# Editing a minibinder against the thiosulfate oxidation carrier protein SoxY

Target, SoxY from unclassified Gammaproteobacteria: MQRRTFLGATLAAAECALLAGAGLLKPQRALAAWPAAAFNAETLDAALRALSGGAPISDSDAIVLQAPEQAADGRTVPVDVISKIPGTRSIALLSEKNPFPALSRFELTPAVSPSLSARIKMGGTGRVVALVEADGRYYSTSRRVEVAVGGC

Starting binder: AYVRVDEPQFLSPDDRAEFEVTLKDASVPLTVEVTLADGTVLRAERRSATDPTVRVEVTPNEVRILN

A model of the two together, with the target as the first chain:
């Protein structure tokens, strides 16, 4: 006999109803399309506008962006970001001189420290930008990195 | 616990991305979810551990927890 008991199906139906009724269980970010406008943007300003949805971006020293002053190999530049801004939910990395400056966007739940380390590819000497979203507001900081051998 | 990442399109099978995040409590499980340009969603999970640092590698086909 099949194990399709009505109680098991009822429990699964309750879970489906919970998901459908809540809407909150469907991660809005997972259903949000890959942000093509940001990642296809060909200038730093266009990428930043697409990531911020056109909202103002405030320069902030509460974002600690560490990168080498000089990188021998632009194919693998180490970058560390720490956000001291309360309510940080996302950190994006951009490189000004890449053909497509937007490199990645990280969304972090509260159990994750609002920081990250990454290896990025830099197309040439220019600014590395960290863009932070916290409580619907956007903040940024940048550092100039000299690159001896471009990585893109 | 959750990290969602949007990555640019990989141009070759040898392309990869690496990053680290830190959990406030190493015992909390972490799901890493990466969305690629073609709409592909890659996922990896790190179970409870003692090291709060989570090292991640992304290739066109896979997300891997390295530690």
């Amino acid at each position: 006999m099949q194990r399709r008991t009505f109680l098991g199906a009822t429990l699964a139906a309750a879970e489906c109803a919970l998901l459908a009724g809540a809407g909150l269980l469907k991660p809005q970010r997972a259903l949000a399309a890959w942000p093509a406008a940001a990642f296809n943007a060909e200038t730093l300003d266009a990428a930043l506008r697409a990531l911020s949805g056109g909202a103002p971006i405030s320069d902030s020293d509460a974002i600690v962006l560490q990168a080498p002053e000089q990188a021998a190999d632009g194919r693998t530049v180490p970058v560390d970001v720490i956000s001291k801004i309360p309510g940080t939910r996302s950190i994006a990395l951009l490189s000004e001189k890449n053909p497509f400056p937007a490199l990645s966007r990280f969304e972090l739940t509260p159990a994750v420290s609002p920081s990250l380390s990454a290896r990025i590819k830099m197309g040439g000497t220019g600014r590395v930008v960290a863009l932070v979203e916290a409580d619907g507001r956007y903040y940024s900081t940048s550092r100039r990195v000299e690159v001896a051998v471009g990585g893109c | 616990a959750y990290v969602r990442v949007d990555e640019p399109q990989f141009l070759s099978p040898d392309d990869r991305a690496e990053f680290e995040v830190t959990l406030k409590d190493a015992s909390v499980p972490l799901t890493v979810e990466v969305t690629l340009a073609d709409g592909t969603v890659l996922r990896a999970e790190r179970r409870s551990a003692t090291d709060p640092t989570v090292r991640v590698e992304v290739t066109p086909n896979e997300v891997r927890i390295l530690n």

All structures and binding effects described here were computed, not measured in a laboratory.

## Design 1: Pro8Leu + Val21Tyr

The binder's loop residue Pro8 rested against the target's Phe39 and Leu103, and Val21, in strand 2, against target Val112. Predicted affinity was lower, so the starting binder remained the working design. Tyr21 reached target Phe106, Leu108 and Leu116, but the binder shifted, lost contacts with target Trp34 and left Leu8 almost unengaged. The tyrosine may have been too bulky.

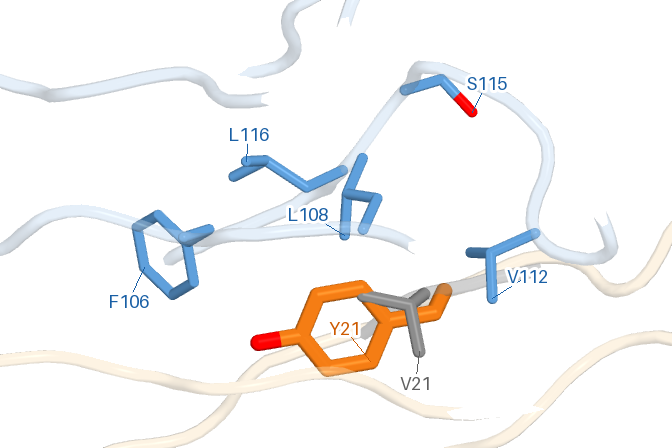
Val21Tyr near target Phe106, Leu108, Val112 and Leu116, with the old side chain gray, the new one orange and target residues blue. Throughout, dashed lines are the polar contacts of just the one model drawn; the text goes by what most predictions agree on, which may be fewer bonds.

## Design 2: Phe19Gln + Leu23Phe

Phe19, in binder strand 2, lay against the target's Phe106 and Ala118, while loop residue Leu23 only grazed target residues 111–113. These edits were predicted to impair binding severely. Gln19 lost the hydrophobic contacts, Phe23 settled among target Phe106, Leu108, Val112 and Leu116, and strand 2 slid out of register. Moving the aromatic ring probably pulled the strand along.

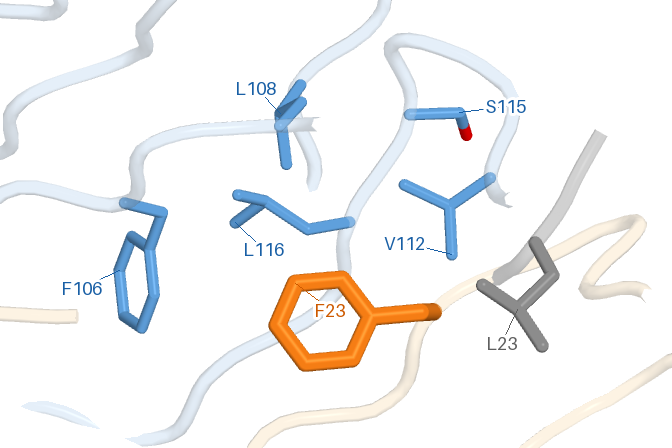
Leu23Phe near target Phe106, Leu108, Val112 and Leu116, with the old binder laid onto the new pose.

## Design 3: Asp6Arg + Glu18Ile + Ala37Leu

Asp6, in binder strand 1, formed a salt bridge with target Arg105; Glu18 paired backbones with target Arg119, and Ala37 touched target Trp34. Predicted affinity was essentially unchanged, and the edits were dropped. Arg6 put like charges together but leaned on target Trp34 and Phe39, perhaps compensating. Ile18 kept the pairing, while Leu37 made little contact.

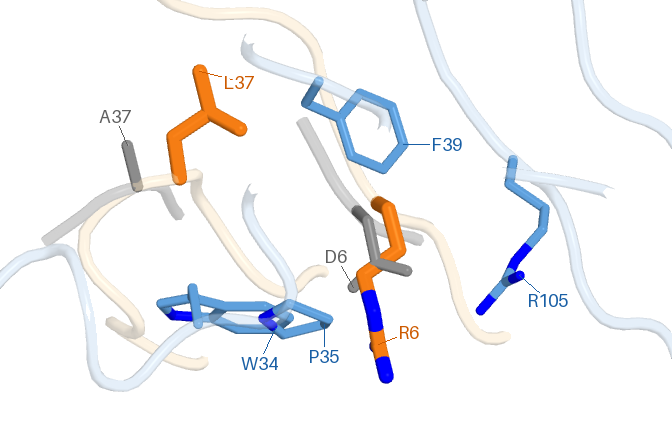
Asp6Arg and Ala37Leu near target Trp34, Phe39 and Arg105.

## Design 4: Gln9Glu + Lys24Tyr

In the binder's loops, Gln9 brushed target Trp34, while Lys24 lay along target residues 111–113 and hydrogen-bonded to the Pro110 backbone. Predicted binding held steady, so neither edit was kept. Glu9 stayed peripheral, and Tyr24 exchanged the Pro110 bond for contact with target Pro114, apparently an even trade.

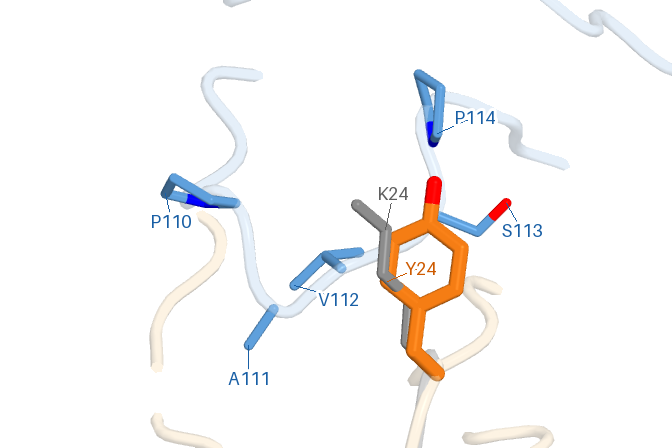
Lys24Tyr beside target residues Pro110 to Pro114.

## Design 5: Pro8Arg + Ala37Pro

The binder's Pro8 touched target Phe39 and Leu103, and loop residue Ala37 touched target Trp34. The pair was predicted to improve binding, and this became the working design. Arg8 stretched across target Trp34, Phe39 and Phe100, hydrogen-bonded to Asn40 and the Phe39 backbone, and paired backbones with Leu103. Binder Gln9 gained target Leu103, Ile120 and Lys121, while Pro37 stayed against Trp34.

Proline has no backbone NH to donate, so replacing Pro8 may have extended the strand pairing. Leu8 had not done so, though in a shifted pose. Neither edit can be credited alone.

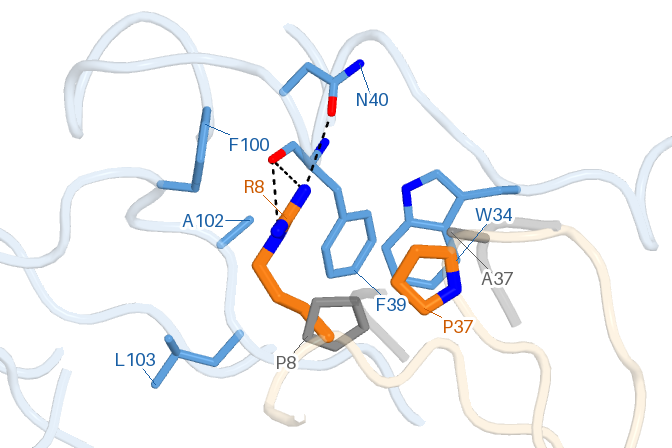
Pro8Arg and Ala37Pro near target Trp34, Phe39, Asn40, Phe100 and Leu103.

## Design 6: Asp6Tyr + Thr53Ile

Binder Asp6 now touched target Trp34, Pro35 and Phe39 besides bridging to Arg105; Thr53, in strand 5, had no stable target contact. Computed affinity hardly moved, and the working design stood. Tyr6 lay against all these target residues, perhaps offsetting the lost salt bridge. Ile53 remained outside the interface.

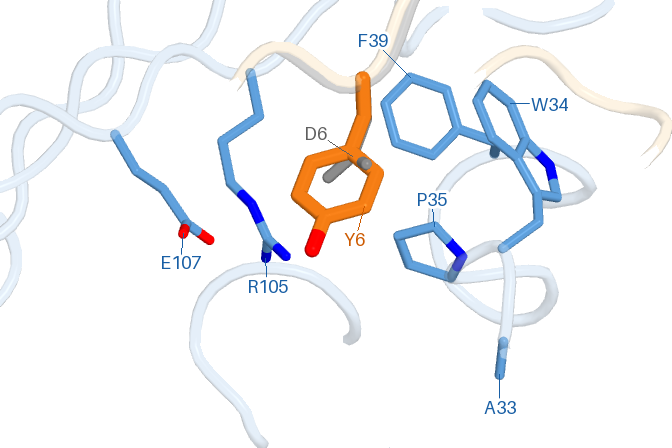
Asp6Tyr near target Trp34, Pro35, Phe39 and Arg105.

## Design 7: Asp6Tyr + Arg8Gly + Gln9Leu

Binder Asp6 bridged to target Arg105, Arg8 covered the target's aromatic patch, and Gln9 met target Leu103, Ile120 and Lys121. Predicted affinity was about the same, and nothing was carried forward. Tyr6 behaved as before, while Gly8 kept only the backbone pairing with Leu103, also Leu9's sole partner. That pairing may have mattered more than the arginine side chain.

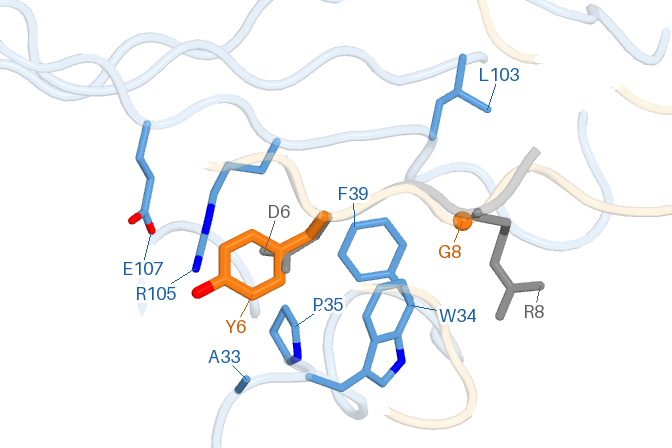
Asp6Tyr and Arg8Gly near target Trp34, Phe39, Leu103 and Arg105.

## Design 8: Asp6Ala + Leu11Pro

Binder Asp6 held its salt bridge to target Arg105, and loop residue Leu11 touched target Cys152. No real change in binding was predicted, and both edits were set aside. Ala6 retained the backbone pairing and aromatic neighbors, suggesting the charge was dispensable. Pro11 touched target Lys121 instead.

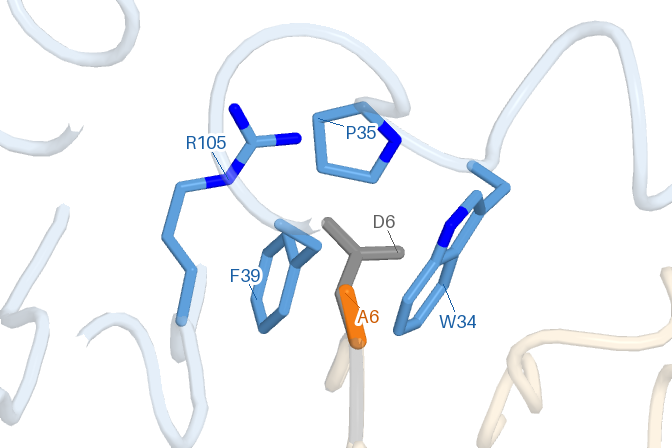
Asp6Ala near target Trp34, Pro35, Phe39 and Arg105.

## Design 9: Tyr2Leu + Asp6Gln

In binder strand 1, Tyr2 met target Thr109 through both backbone and ring, and Asp6 engaged target Arg105. Predicted affinity stayed level, leaving the working design in place. Leu2 kept only the backbone bonds, and Gln6 replaced the salt bridge with a hydrogen bond. Preserved strand pairing probably explained the tolerance.

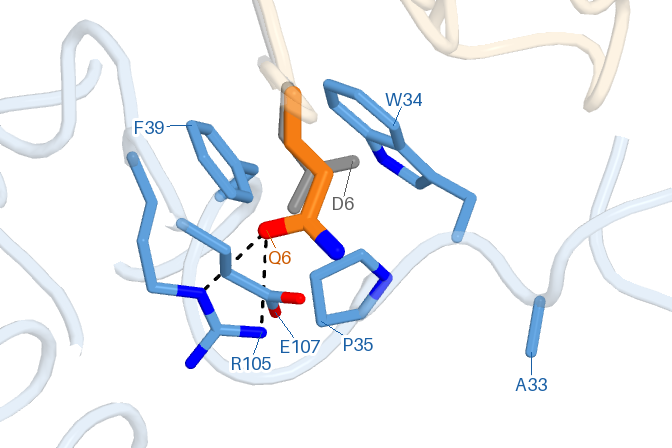
Asp6Gln near target Trp34, Phe39, Arg105 and Glu107.

## Design 10: Tyr2Leu + Val56Ile

Binder Tyr2 rested on target Thr109, whereas Val56, in strand 5, made no lasting target contact. Binding was predicted to be similar, and the edits were discarded. Leu2 again held the backbone bonds and Ile56 stayed clear of the target, so the tyrosine ring seemed to contribute little.

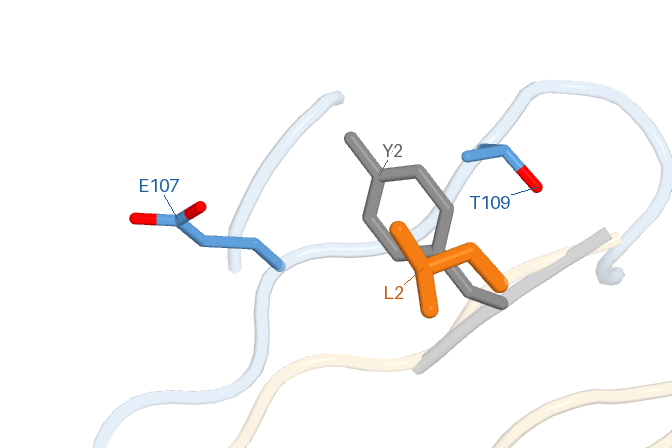
Tyr2Leu near target Glu107 and Thr109.

## Design 11: Glu20Leu + Lys24Phe + Leu36Trp

Binder Glu20 paired backbones with target Ser117, Lys24 bonded to target Pro110, and Leu36, in strand 3, skimmed target Trp34. Predicted affinity fell, and the edits were rejected. Leu20 added contact with Ser117, Phe24 traded Pro110 for target Pro114, and Trp36 gained nothing. Binder residues 9, 11 and 15 also lost contacts. Since tyrosine had made the same trade at 24 harmlessly, the other edits seemed likelier causes.

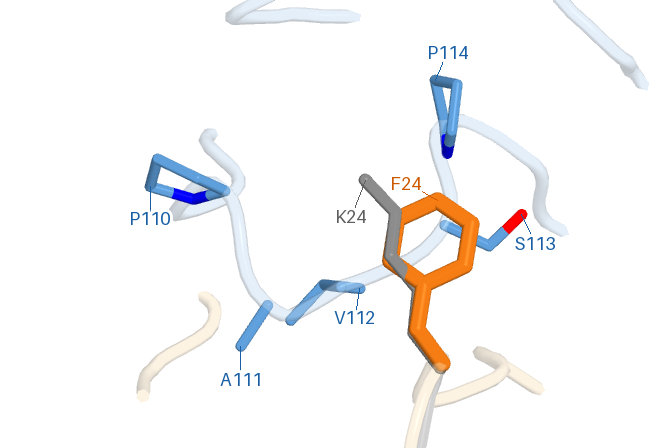
Lys24Phe beside target residues Pro110 to Pro114.

## Design 12: Gln9Thr + Glu20Ala + Leu36Ile

Binder Gln9 reached target Leu103, Ile120 and Lys121, Glu20 paired with target Ser117, and Leu36 lay at the fringe of target Trp34. The predicted effect was negligible, so the working design was retained. Thr9 touched only Lys121, Ala20 kept the pairing, and Ile36 remained marginal. None of the original side chains appeared essential.

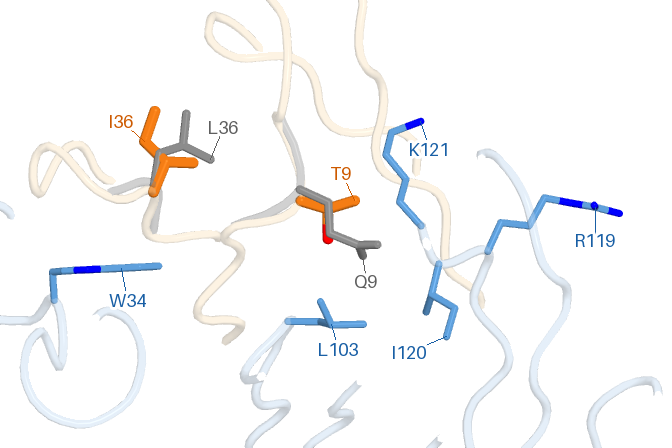
Gln9Thr and Leu36Ile near target Trp34, Leu103, Ile120 and Lys121.

## Design 13: Val3Leu + Arg4Tyr + Leu23Gly

In binder strand 1, Val3 nestled against target Leu108 and Val112, and Arg4 paired with target Glu107; Leu23 had only glancing contacts. Predicted affinity was much lower, and the edits were abandoned. Strand 1 slipped by two residues, losing its bonds to target Thr109. Leu3 moved to target Phe106, Tyr4 took position 6's place beside target Trp34 and Arg105, and Gly23 stayed peripheral. The aromatic patch may have drawn the tyrosine out of register.

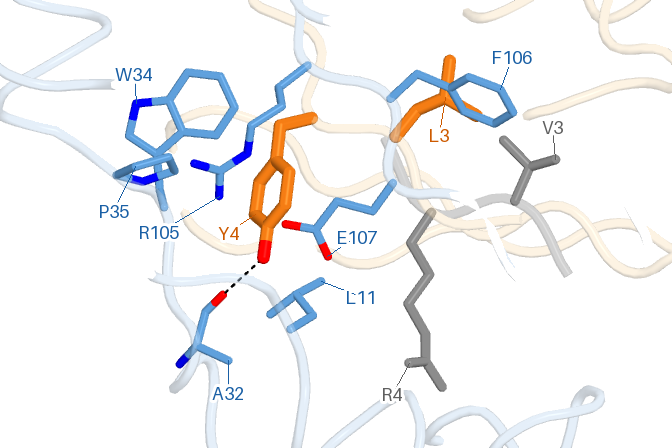
Arg4Tyr and Val3Leu near target Trp34, Arg105, Phe106 and Glu107, with the old binder laid onto the new pose.

## Design 14: Val28Phe + Leu36Asp

The binder's loop residue Val28 grazed target Ala111, as Leu36 did target Trp34. The edits were predicted to impair binding and were not kept. Phe28 had no consistent target contact and Asp36 very little, so the contacts did not explain the loss. The binder's own fold may have suffered.

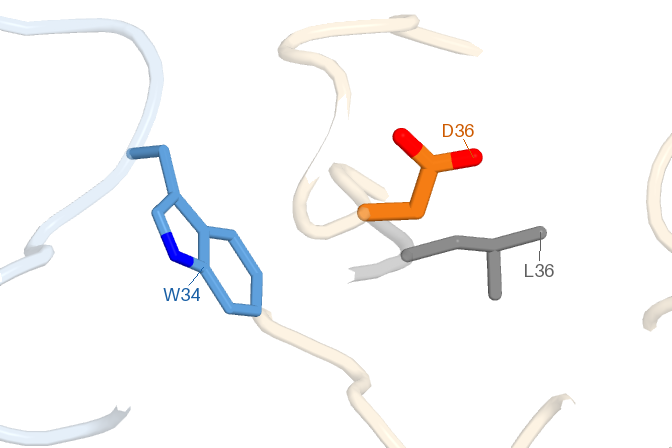
Leu36Asp near target Trp34.

## Design 15: Asp6Tyr + Phe10Leu + Thr35Val

Binder Asp6 bridged to target Arg105, loop residue Phe10 lacked a regular target partner, and Thr35, in strand 3, brushed target Ala32 and Trp34. Predicted affinity was higher, making this the working design. Tyr6 spread over target Trp34, Pro35, Phe39, Arg105 and Glu107, Val35 closed against Ala32, and Leu10 stayed off the interface. Binder Asp15 gained a salt bridge to target Lys121.

Asp6Tyr had brought no predicted gain in earlier combinations, so the other edits probably contributed, perhaps because nonpolar valine suited Ala32 better than threonine did.

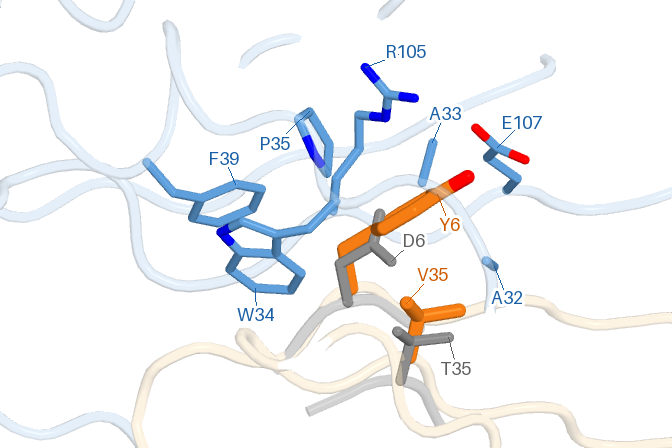
Asp6Tyr and Thr35Val near target Ala32, Trp34, Phe39 and Arg105.

## Design 16: Arg8Ala + Val41Trp

Binder Arg8 covered target Trp34, Phe39, Phe100 and Leu103, and Val41, in strand 4, touched target Leu31 and Ala32. Predicted binding was little changed, and the edits were left out. Trp41 touched only Ala32. Ala8 kept Trp34, Phe39 and the Leu103 pairing, again suggesting that the backbone mattered most here.

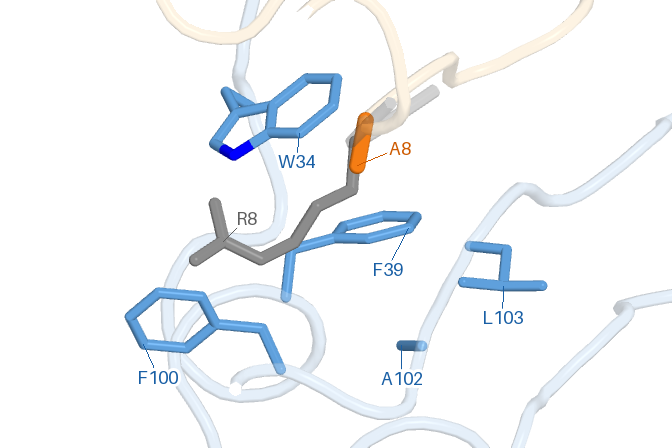
Arg8Ala near target Trp34, Phe39, Phe100 and Leu103.

## The final design

Design 15 was the best overall, with a confidently modelled interface and much higher predicted affinity than the start. It carried Asp6Tyr + Pro8Arg + Phe10Leu + Thr35Val + Ala37Pro.

Final binder: AYVRVYERQLLSPDDRAEFEVTLKDASVPLTVEVVLPDGTVLRAERRSATDPTVRVEVTPNEVRILN

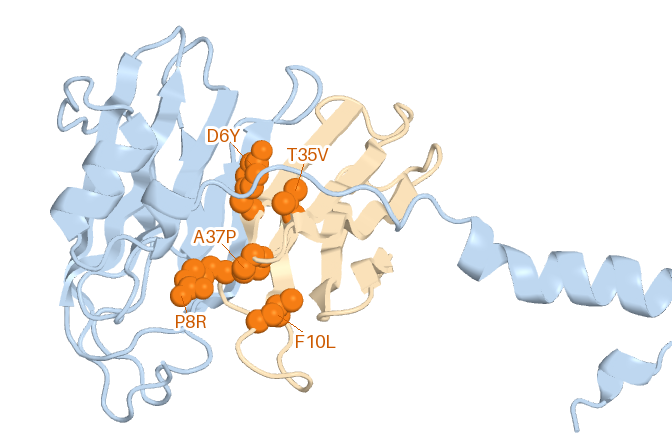
The final complex, with the target pale blue, the binder pale orange and side chains that differ from the start as orange spheres.

## What this target wants from a binder

The predictions favored two binder strands held in register: positions 2, 4, 6 and 8 pairing backbones with target Thr109, Glu107, Arg105 and Leu103, and positions 18, 20, 22 and 24 with target Arg119, Ser117, Ser113 and Ala111. Between them, hydrophobic Val3, Val5, Phe19 and Val21 covered target Phe106, Leu108, Val112 and Ala118.

Binder position 6 tolerated charged, polar, small and aromatic side chains, while position 8 did well with arginine, alanine or glycine, all able to donate a backbone hydrogen bond. The best design also placed compact nonpolar residues at 35, 37 and 41 against target Leu31, Ala32 and Trp34.

The predictions argued against new aromatics at binder positions 4, 21 or 23, a polar residue at 19, and tryptophan or aspartate at 36, although each was tried only alongside other edits. The largest predicted losses came when a strand slipped out of register.